Substitutions in a minibinder against Culicoides sonorensis CSON002121

Target, CSON002121 protein: MFTSHLFTPEINDVRFNIRVLGMTDSYFIYIGQSECEIFDSLALAMKVPSNNEVVKTTIIESGDSTAEDIAFKLTKKLGKPVYLSCSGIEDRLVIQPGVINYIFNEVVPKLT

Starting binder, 89 residues: SFEKYKEFLEFLRKFLKKLLKKSRVINEEILGVIALFLQINQETKKPDFSEEKLEKIFKEYKEIVNFSEKYKELLEEFKKEFKEIFFKN

This is the structural model for those sequences.
């Protein structure tokens, strides 16, 4: 049993797909460009039961820590494990901040 | 235990890499396979997880996602090897 949400923001004239799969006690979130959705990274963030600290783990390496950092922020906000995969958001000046802002302003409210 | 957690994580990595060799392009089938693998990984953390629960999860996903033959073999391999690791068969 799971739920599915699709968000299609346009940031700096590029259209993205943000796919959110709500699983029993966790989320899987995919972020990619609408015209080229590639699965090539996967990170997990979760709270340590004993002290509520959020830790992040790389499951599939992508060459940078983007997926891990976003998953970390999301688990801190949502209080649940987040598996996150992303592609096509390497631009740290405009695209990545825009995607992150969109997620926290438009996506997260729909999950709580 | 910590050793079981690490073993399951390596198992998950193995099968996600097998999936990536089949296709890296996101579609409904691949999202279904990923979700199934990740949900099973989360279920290993629950004390009441059983072979019955595992079979129910596979059945539910197969009813929602129409898996092609390309992925059915991967799913059966995953289930068989998972049972050997988690249930000591």
């Amino acid at each position: 049993m799971f739920t599915s949400h699709l968000f299609t923001p346009e940031i700096n004239d590029v259209r993205f797909n943000i796919r959110v799969l709500g699983m029993t006690d966790s989320y899987f979130i995919y972020i990619g460009q609408s015209e080229c959705e590639i699965f090539d990274s996967l990170a997990l963030a979760m709270k340590v039961p004993s002290n509520n600290e959020v830790v992040k783990t790389t499951i599939i390496e992508s060459g940078d820590s983007t997926a891990e950092d976003i998953a970390f922020k999301l688990t801190k906000k949502l209080g649940k494990p987040v598996y996150l995969s992303c592609s096509g958001i390497e631009d740290r000046l405009v695209i990545q901040p825009g995607v992150i802002n969109y997620i926290f302003n438009e996506v997260v409210p729909k999950l709580t | 235990s910590f050793e079981k957690y690490k073993e399951f994580l390596e198992f998950l990595r193995k099968f996600l890499k097998k999936l990536l060799k089949k296709s890296r392009v996101i579609n409904e089938e691949i999202l279904g396979v990923i979700a199934l693998f990740l949900q099973i990984n989360q279920e290993t953390k629950k004390p009441d997880f059983s072979e019955e629960k595992l079979e129910k999860i596979f059945k539910e996903y197969k009813e929602i996602v129409n898996f092609s033959e390309k992925y059915k073999e991967l799913l059966e391999e995953f289930k068989k090897e998972f049972k050997e690791i988690f249930f000591k068969n």

The site comprised largely hydrophobic target strands (Leu21, Met23, Phe28, Tyr30, Ile59, Ile60, Tyr83) and adjoining loops (Phe2, Asp25, Glu37 to Asp40). The binder met it with three helices and the loop between helices 1 and 2. All structures and outcomes here were computed, and none was measured. Each candidate was made from and compared with the parent sequence, the best design so far, which changed only where stated.

(1) R13L+L16V+R24K altered helix 1 and the loop. Arg13 had hydrogen-bonded to the target backbone at Thr58 and Ile59, while Leu16 and Arg24 contacted target Phe39. The candidate was likely a poorer binder than the parent sequence. Leu13 kept only nonpolar contacts and the other two positions loosened, so lost hydrogen bonds and packing may both have contributed.

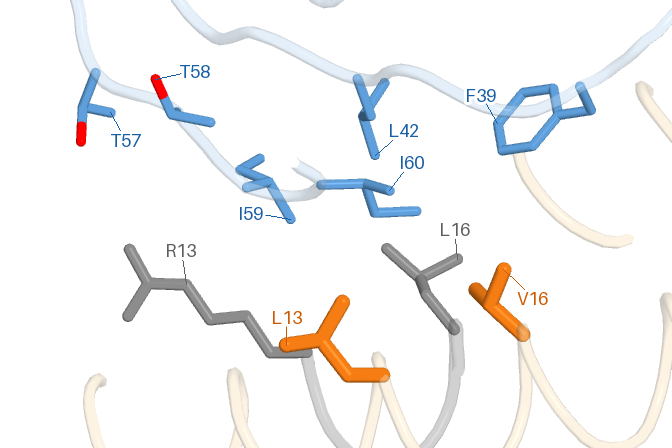
R13L+L16V near target Phe39, Ile59 and Ile60, with old side chains gray, new ones orange and target residues blue. Only one of the repeated predictions is pictured each time, with dashes for its possible hydrogen bonds; the description keeps to bonds found in a majority of the models.

(2) In I26M+E28D+L31F, Ile26 had rested on target Tyr30, Glu37 and Phe39; in helix 2, Glu28 had no steady partner and Leu31 touched target Phe28. Predicted affinity was higher, and this became the parent sequence. Met26 preserved the loop contacts, Asp28 formed a salt bridge with target Arg19, and Phe31 spread over target Arg19, Val20, Leu21, Phe28 and Tyr30. The charge pair and broader ring plausibly helped.

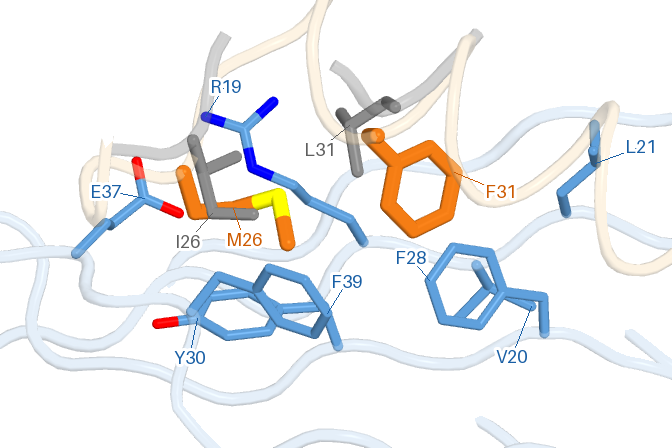
I26M+L31F near target Arg19, Phe28, Tyr30 and Phe39.

(3) L16A+G32F+Q42N replaced Leu16 (on target Ile60), Gly32 (no partner) and Gln42 (on target Ser26 and Tyr83). All told, the variant was predicted to bind about as before. Phe32 reached target Leu21 and Asn42 hydrogen-bonded to both existing partners, gains perhaps offset by hydrogen bonds lost elsewhere.

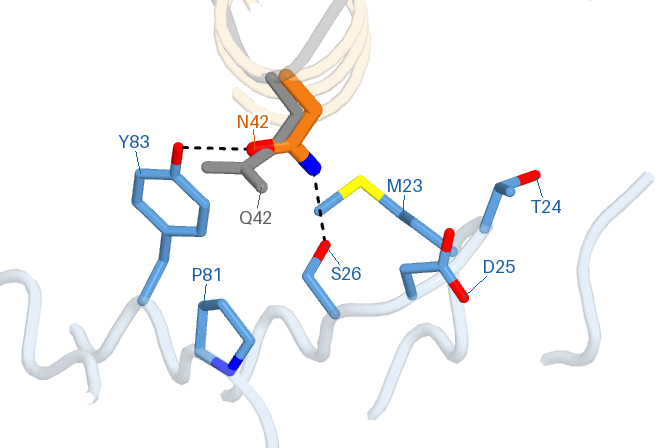
Q42N near target Ser26 and Tyr83.

(4) M26F+F31Y+Y61F changed two residues meeting at target Tyr30, plus helix 3's Tyr61 on target Phe2. In short, much worse binding was likely. Phe26 gained contacts, but Tyr31 retained only target Phe28 and the Asp28 salt bridge disappeared, suggesting that the enlarged side chains crowded each other.

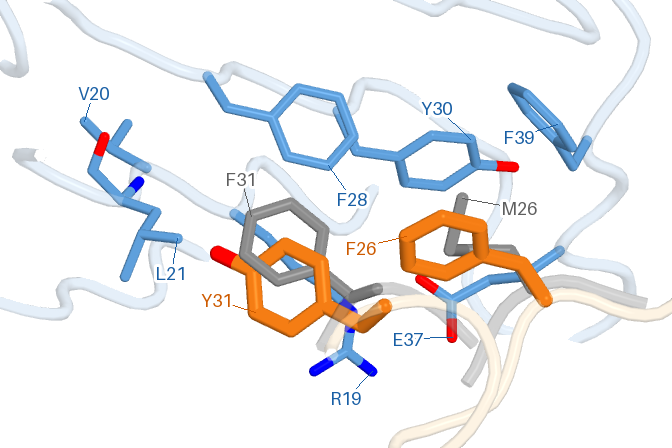
M26F+F31Y near target Phe28, Tyr30 and Phe39.

(5) M26K+N27Y+K46N replaced Met26 (on target Tyr30, Glu37 and Phe39), Asn27 (grazing target Arg19) and Lys46 (paired with target Asp25). The combination seemed to hurt predicted binding severely. Tyr27 took over the backbone bond to target Glu37, but Lys26 scarcely engaged and salt bridges were lost. Lysine probably suited this aromatic patch poorly.

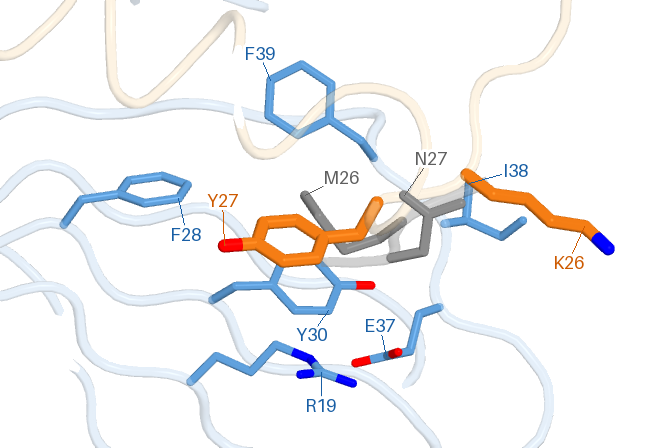
M26K+N27Y near target Tyr30, Glu37 and Phe39.

(6) L20R+G32F replaced Leu20, which lay against target Phe39 and Ile60, and the unengaged Gly32. This was likely a better binder and became the parent sequence. Arg20 stayed on target Phe39 and hydrogen-bonded to the target Asp40 backbone, while Phe32 covered target Leu21. Either addition could explain the gain.

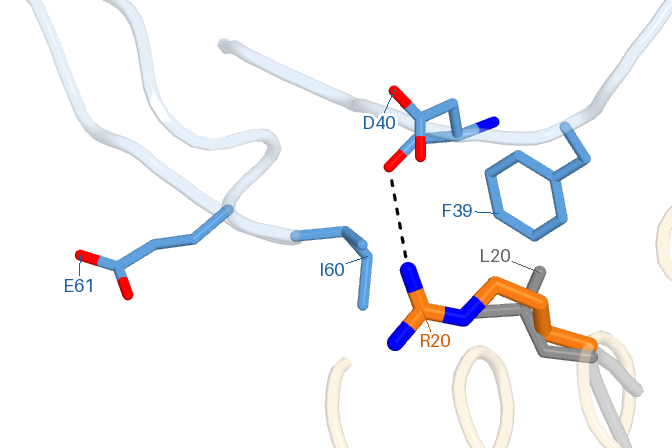
L20R near target Phe39, Asp40 and Ile60.

(7) In Y5W+L12K+E60K, Tyr5 had no steady partner, Leu12 touched target Ile59 and Glu60 grazed target Phe2. Afterwards, predicted affinity was far lower. Lys60 settled on target Phe2, but Lys12 and Arg13 both lost target Ile59, suggesting that charge at position 12 unseated helix 1.

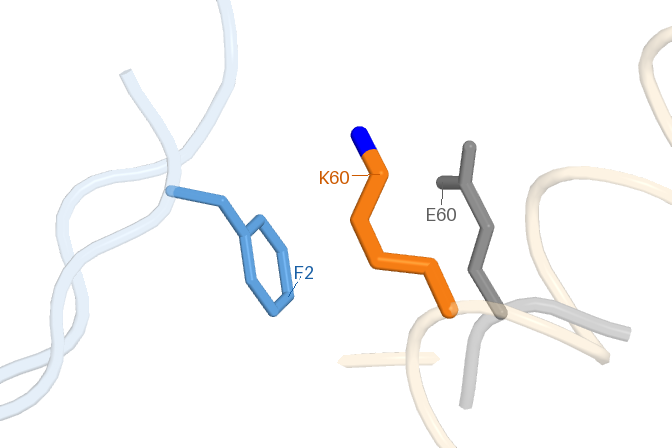
E60K near target Phe2.

(8) M26D+F31M+E60Q replaced both residues packed against target Tyr30, and Glu60 near target Phe2. Overall, the variant was predicted to bind far more weakly. It could not be placed reliably on the target, so no contacts explained the result.

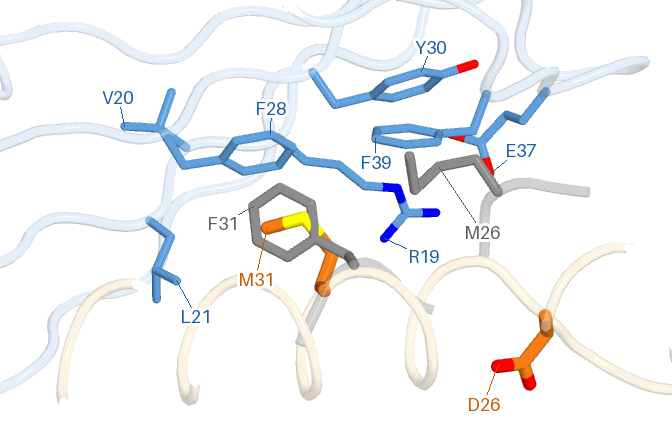
M26D+F31M with target Phe28, Tyr30, Glu37 and Phe39.

(9) K17V+L38D altered Lys17 (on target Ile60) and helix 2's Leu38 (on target Phe28 and Tyr83). The likely result was much worse binding. Val17 made only glancing contact, and Asp38 hydrogen-bonded to target Ser26 and Tyr83 but left Phe28. Those bonds probably did not repay the cost of burying a carboxylate.

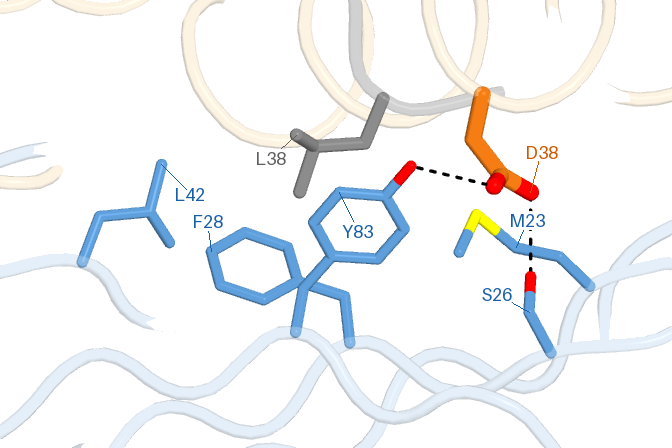
L38D near target Ser26, Phe28 and Tyr83.

(10) L16K+L38H+Y61F replaced Leu16 (on target Phe39 and Ile60), Leu38 (on target Phe28 and Tyr83) and Tyr61 (on target Phe2). Modelled binding appeared to suffer greatly. Lys16 barely engaged, His38 left target Phe28 for Leu42 and Ile59, and Arg13 lost its backbone bonds. Polar groups were probably poor replacements for the leucines.

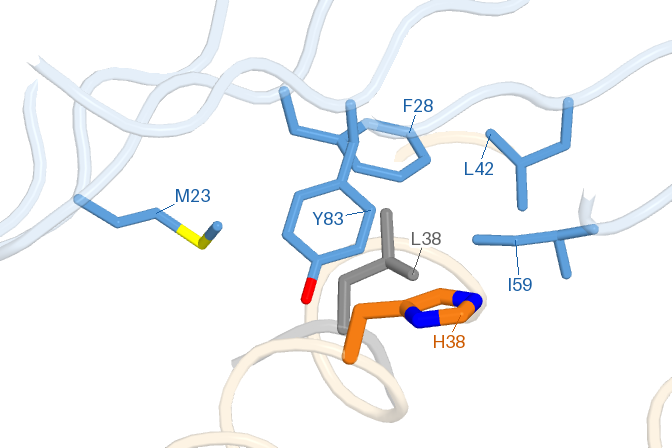
L38H near target Phe28, Leu42, Ile59 and Tyr83.

(11) R13I+I34T+Q39K changed Arg13 (bonded to target Thr58 and Ile59), Ile34 (on target Phe28 and Phe39) and Gln39 (on target Phe2). It was likely a poorer binder than the parent sequence. Lys39 bonded to the target Met23 backbone, apparently too little to compensate as Ile13 gave up the hydrogen bonds and Thr34 lost target Phe39.

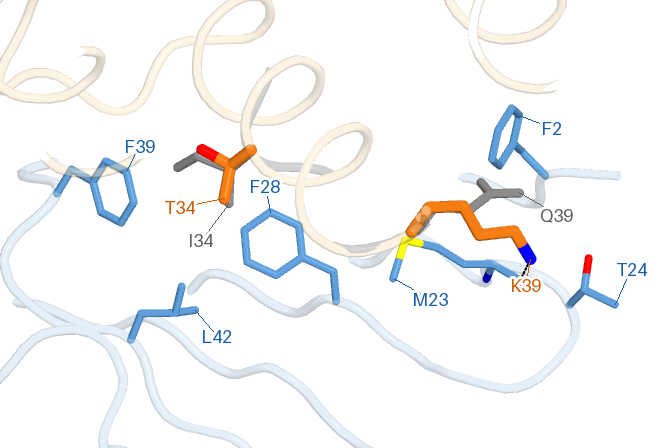
I34T+Q39K near target Phe2, Met23, Phe28 and Phe39.

(12) F31Y+Q42S+K46E altered the broadly packed Phe31, Gln42 (bonded to target Tyr83) and Lys46 (paired with target Asp25). Computed affinity fell. Tyr31 lost target Val20 and Leu21, Ser42 hardly reached its partners, and charge reversal removed the salt bridge; any of these may have mattered.

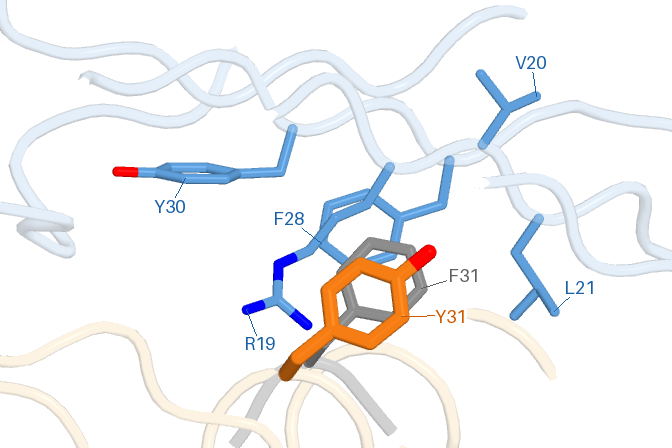
F31Y near target Val20, Leu21, Phe28 and Tyr30.

(13) L12R+L16M+A35R replaced Leu12 (on target Ile59), Leu16 (on target Phe39 and Ile60) and Ala35 (on target Phe28). Altogether, the variant was expected to bind far more weakly. Arg12 found no partner, Met16 left target Phe39, and Arg35 lay on target Phe2 and Leu21. The arginines were plausibly too large and polar for these positions.

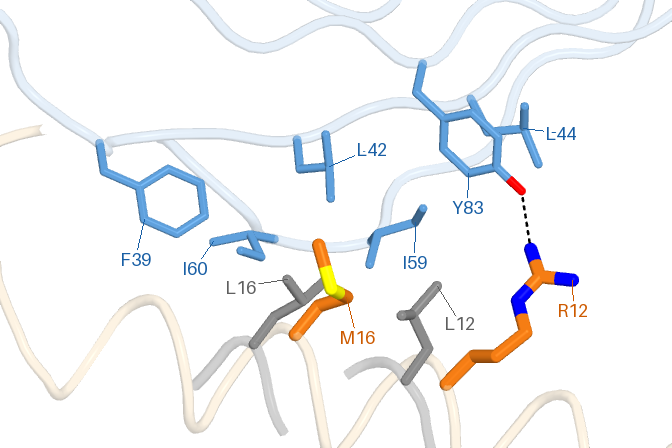
L12R+L16M near target Phe39, Leu42, Ile59 and Ile60.

(14) R24W+F31K replaced Arg24, salt-bridged to target Asp40, and Phe31 on the target strands. In brief, worse binding was likely. Trp24 kept a backbone bond to target Phe39 but lost the bridge. Lys31 paired with target Glu37 while abandoning Val20, Leu21 and Phe28, probably a poor exchange for aromatic packing.

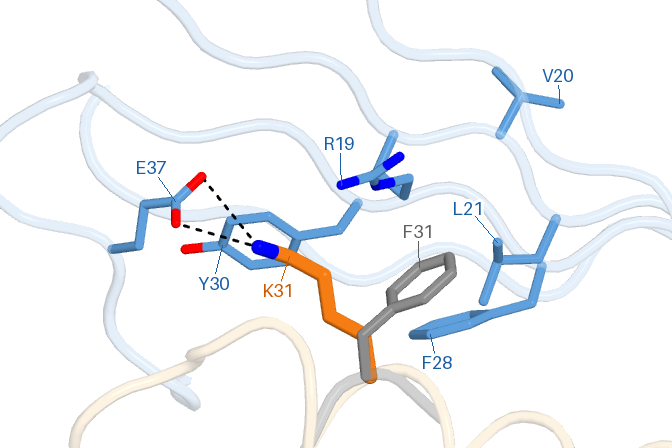
F31K near target Leu21, Phe28, Tyr30 and Glu37.

(15) L16I+R24M+F32V changed Leu16 (on target Phe39 and Ile60), Arg24 (paired with target Asp40) and Phe32 (on target Leu21). The set seemed to hurt predicted binding. Ile16 kept both partners, so the missing salt bridge at Met24 and the lost contact at the shorter Val32 were likelier causes.

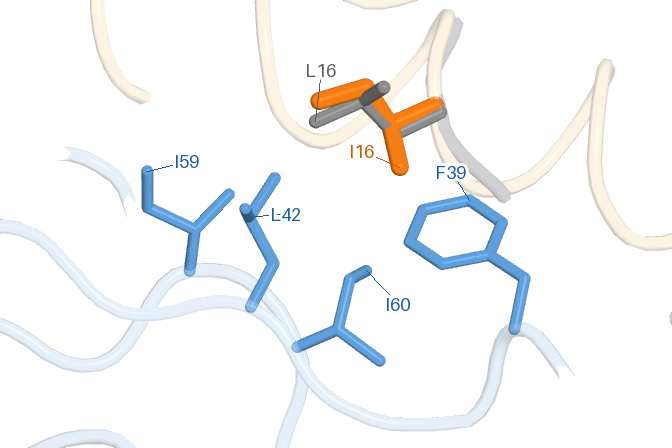
L16I near target Phe39 and Ile60.

(16) A35G+N41F+Q42N altered helix 2, where Ala35 touched target Phe28 and both Asn41 and Gln42 hydrogen-bonded to target Tyr83. Predicted affinity rose, and this became the parent sequence. Gly35 made only light contact, Phe41 lay against target Tyr83, and Asn42 bonded to target Ser26 and Tyr83. Binder Leu38 and Gln39 gained target Met23, suggesting a closer fit of the helix, although no substitution was isolated.

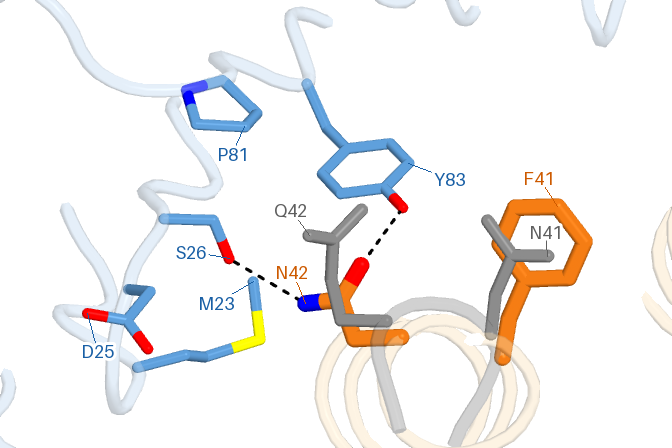
N41F+Q42N near target Met23, Ser26 and Tyr83.

(17) L16W+M26K+N27W replaced Leu16 and Met26, both on target Phe39, and Asn27 near target Arg19. All told, the variant was predicted to bind far more weakly. Trp27 occupied the patch vacated by Lys26, and Trp16 added target Leu42. Arg13 lost its backbone bonds, perhaps because the extra bulk displaced helix 1.

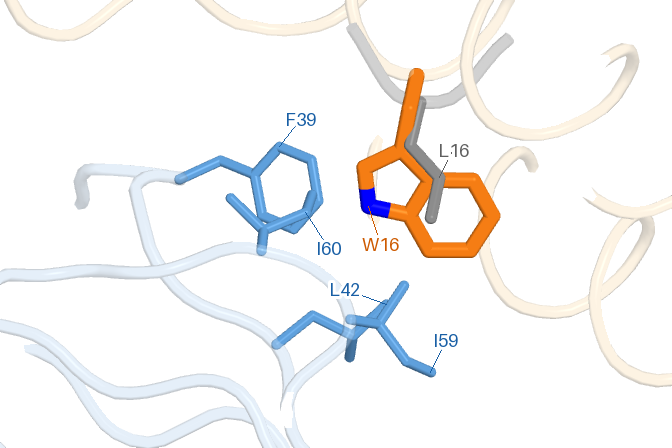
L16W near target Phe39, Leu42 and Ile60.

(18) L19D+N42M changed Leu19 (grazing target Phe39) and Asn42 (bonded to target Ser26 and Tyr83). The prediction was for much worse binding. Asp19 had no partner, Met42 packed without hydrogen bonds, and binder Leu12 and Arg13 lost contacts. A shift of helix 1 may have compounded the loss at position 42.

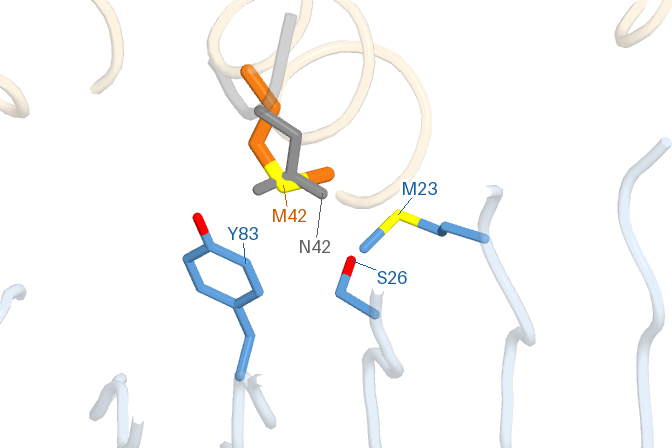
N42M near target Met23, Ser26 and Tyr83.

(19) M26I+E69K+K79R altered Met26 (on target Tyr30 and Glu37 to Phe39) and two helix 4 residues without target contacts. It seemed to matter little for predicted binding, and the parent sequence was retained. Ile26 kept every partner except target Ile38, suggesting that candidate 2 owed more to positions 28 or 31.

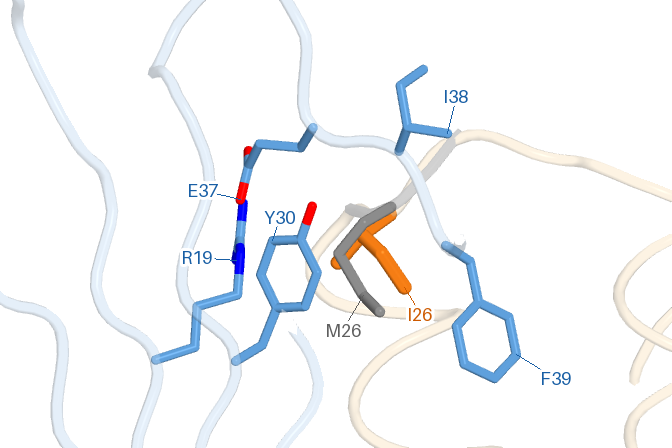
M26I near target Tyr30, Glu37, Ile38 and Phe39.

The best design was candidate 16, which carried L20R+I26M+E28D+L31F+G32F+A35G+N41F+Q42N. Its interface was modelled confidently, and it was predicted to bind far better than the starting binder.

Final sequence: SFEKYKEFLEFLRKFLKKLRKKSRVMNDEIFFVIGLFLQIFNETKKPDFSEEKLEKIFKEYKEIVNFSEKYKELLEEFKKEFKEIFFKN

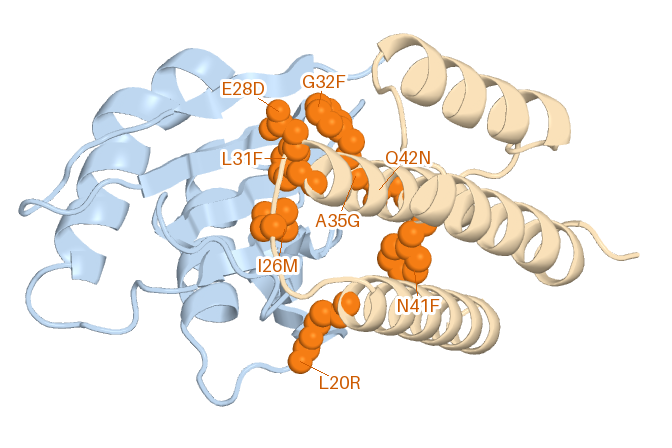
The final complex, with the target pale blue, the binder pale orange and substituted side chains as orange spheres.

The predictions favored a hydrophobic face on binder helix 2: Phe31 across target Leu21, Phe28 and Tyr30, Phe32 on target Leu21, Ile34 and Leu38 on target Phe28, and Phe41 on target Tyr83, with a small residue at 35. They also favored binder Leu12 and Leu16 against target Ile59, Ile60 and Phe39, and methionine or isoleucine at 26. Binder Tyr61 and Ile64 covered target Phe2.

The preferred polar residues had specific partners: Arg13 with the target backbone at Thr58 and Ile59, Arg20 and Arg24 beside target Phe39 and Asp40, Asp28 with target Arg19, and Asn42 with target Ser26 and Tyr83.

The predictions disfavored charge at binder positions 12, 16, 26, 31, 35 and 38, tyrosine at 31, and changes that stripped Arg13 of its backbone bonds. Because substitutions always came in groups, each of these preferences remained an inference.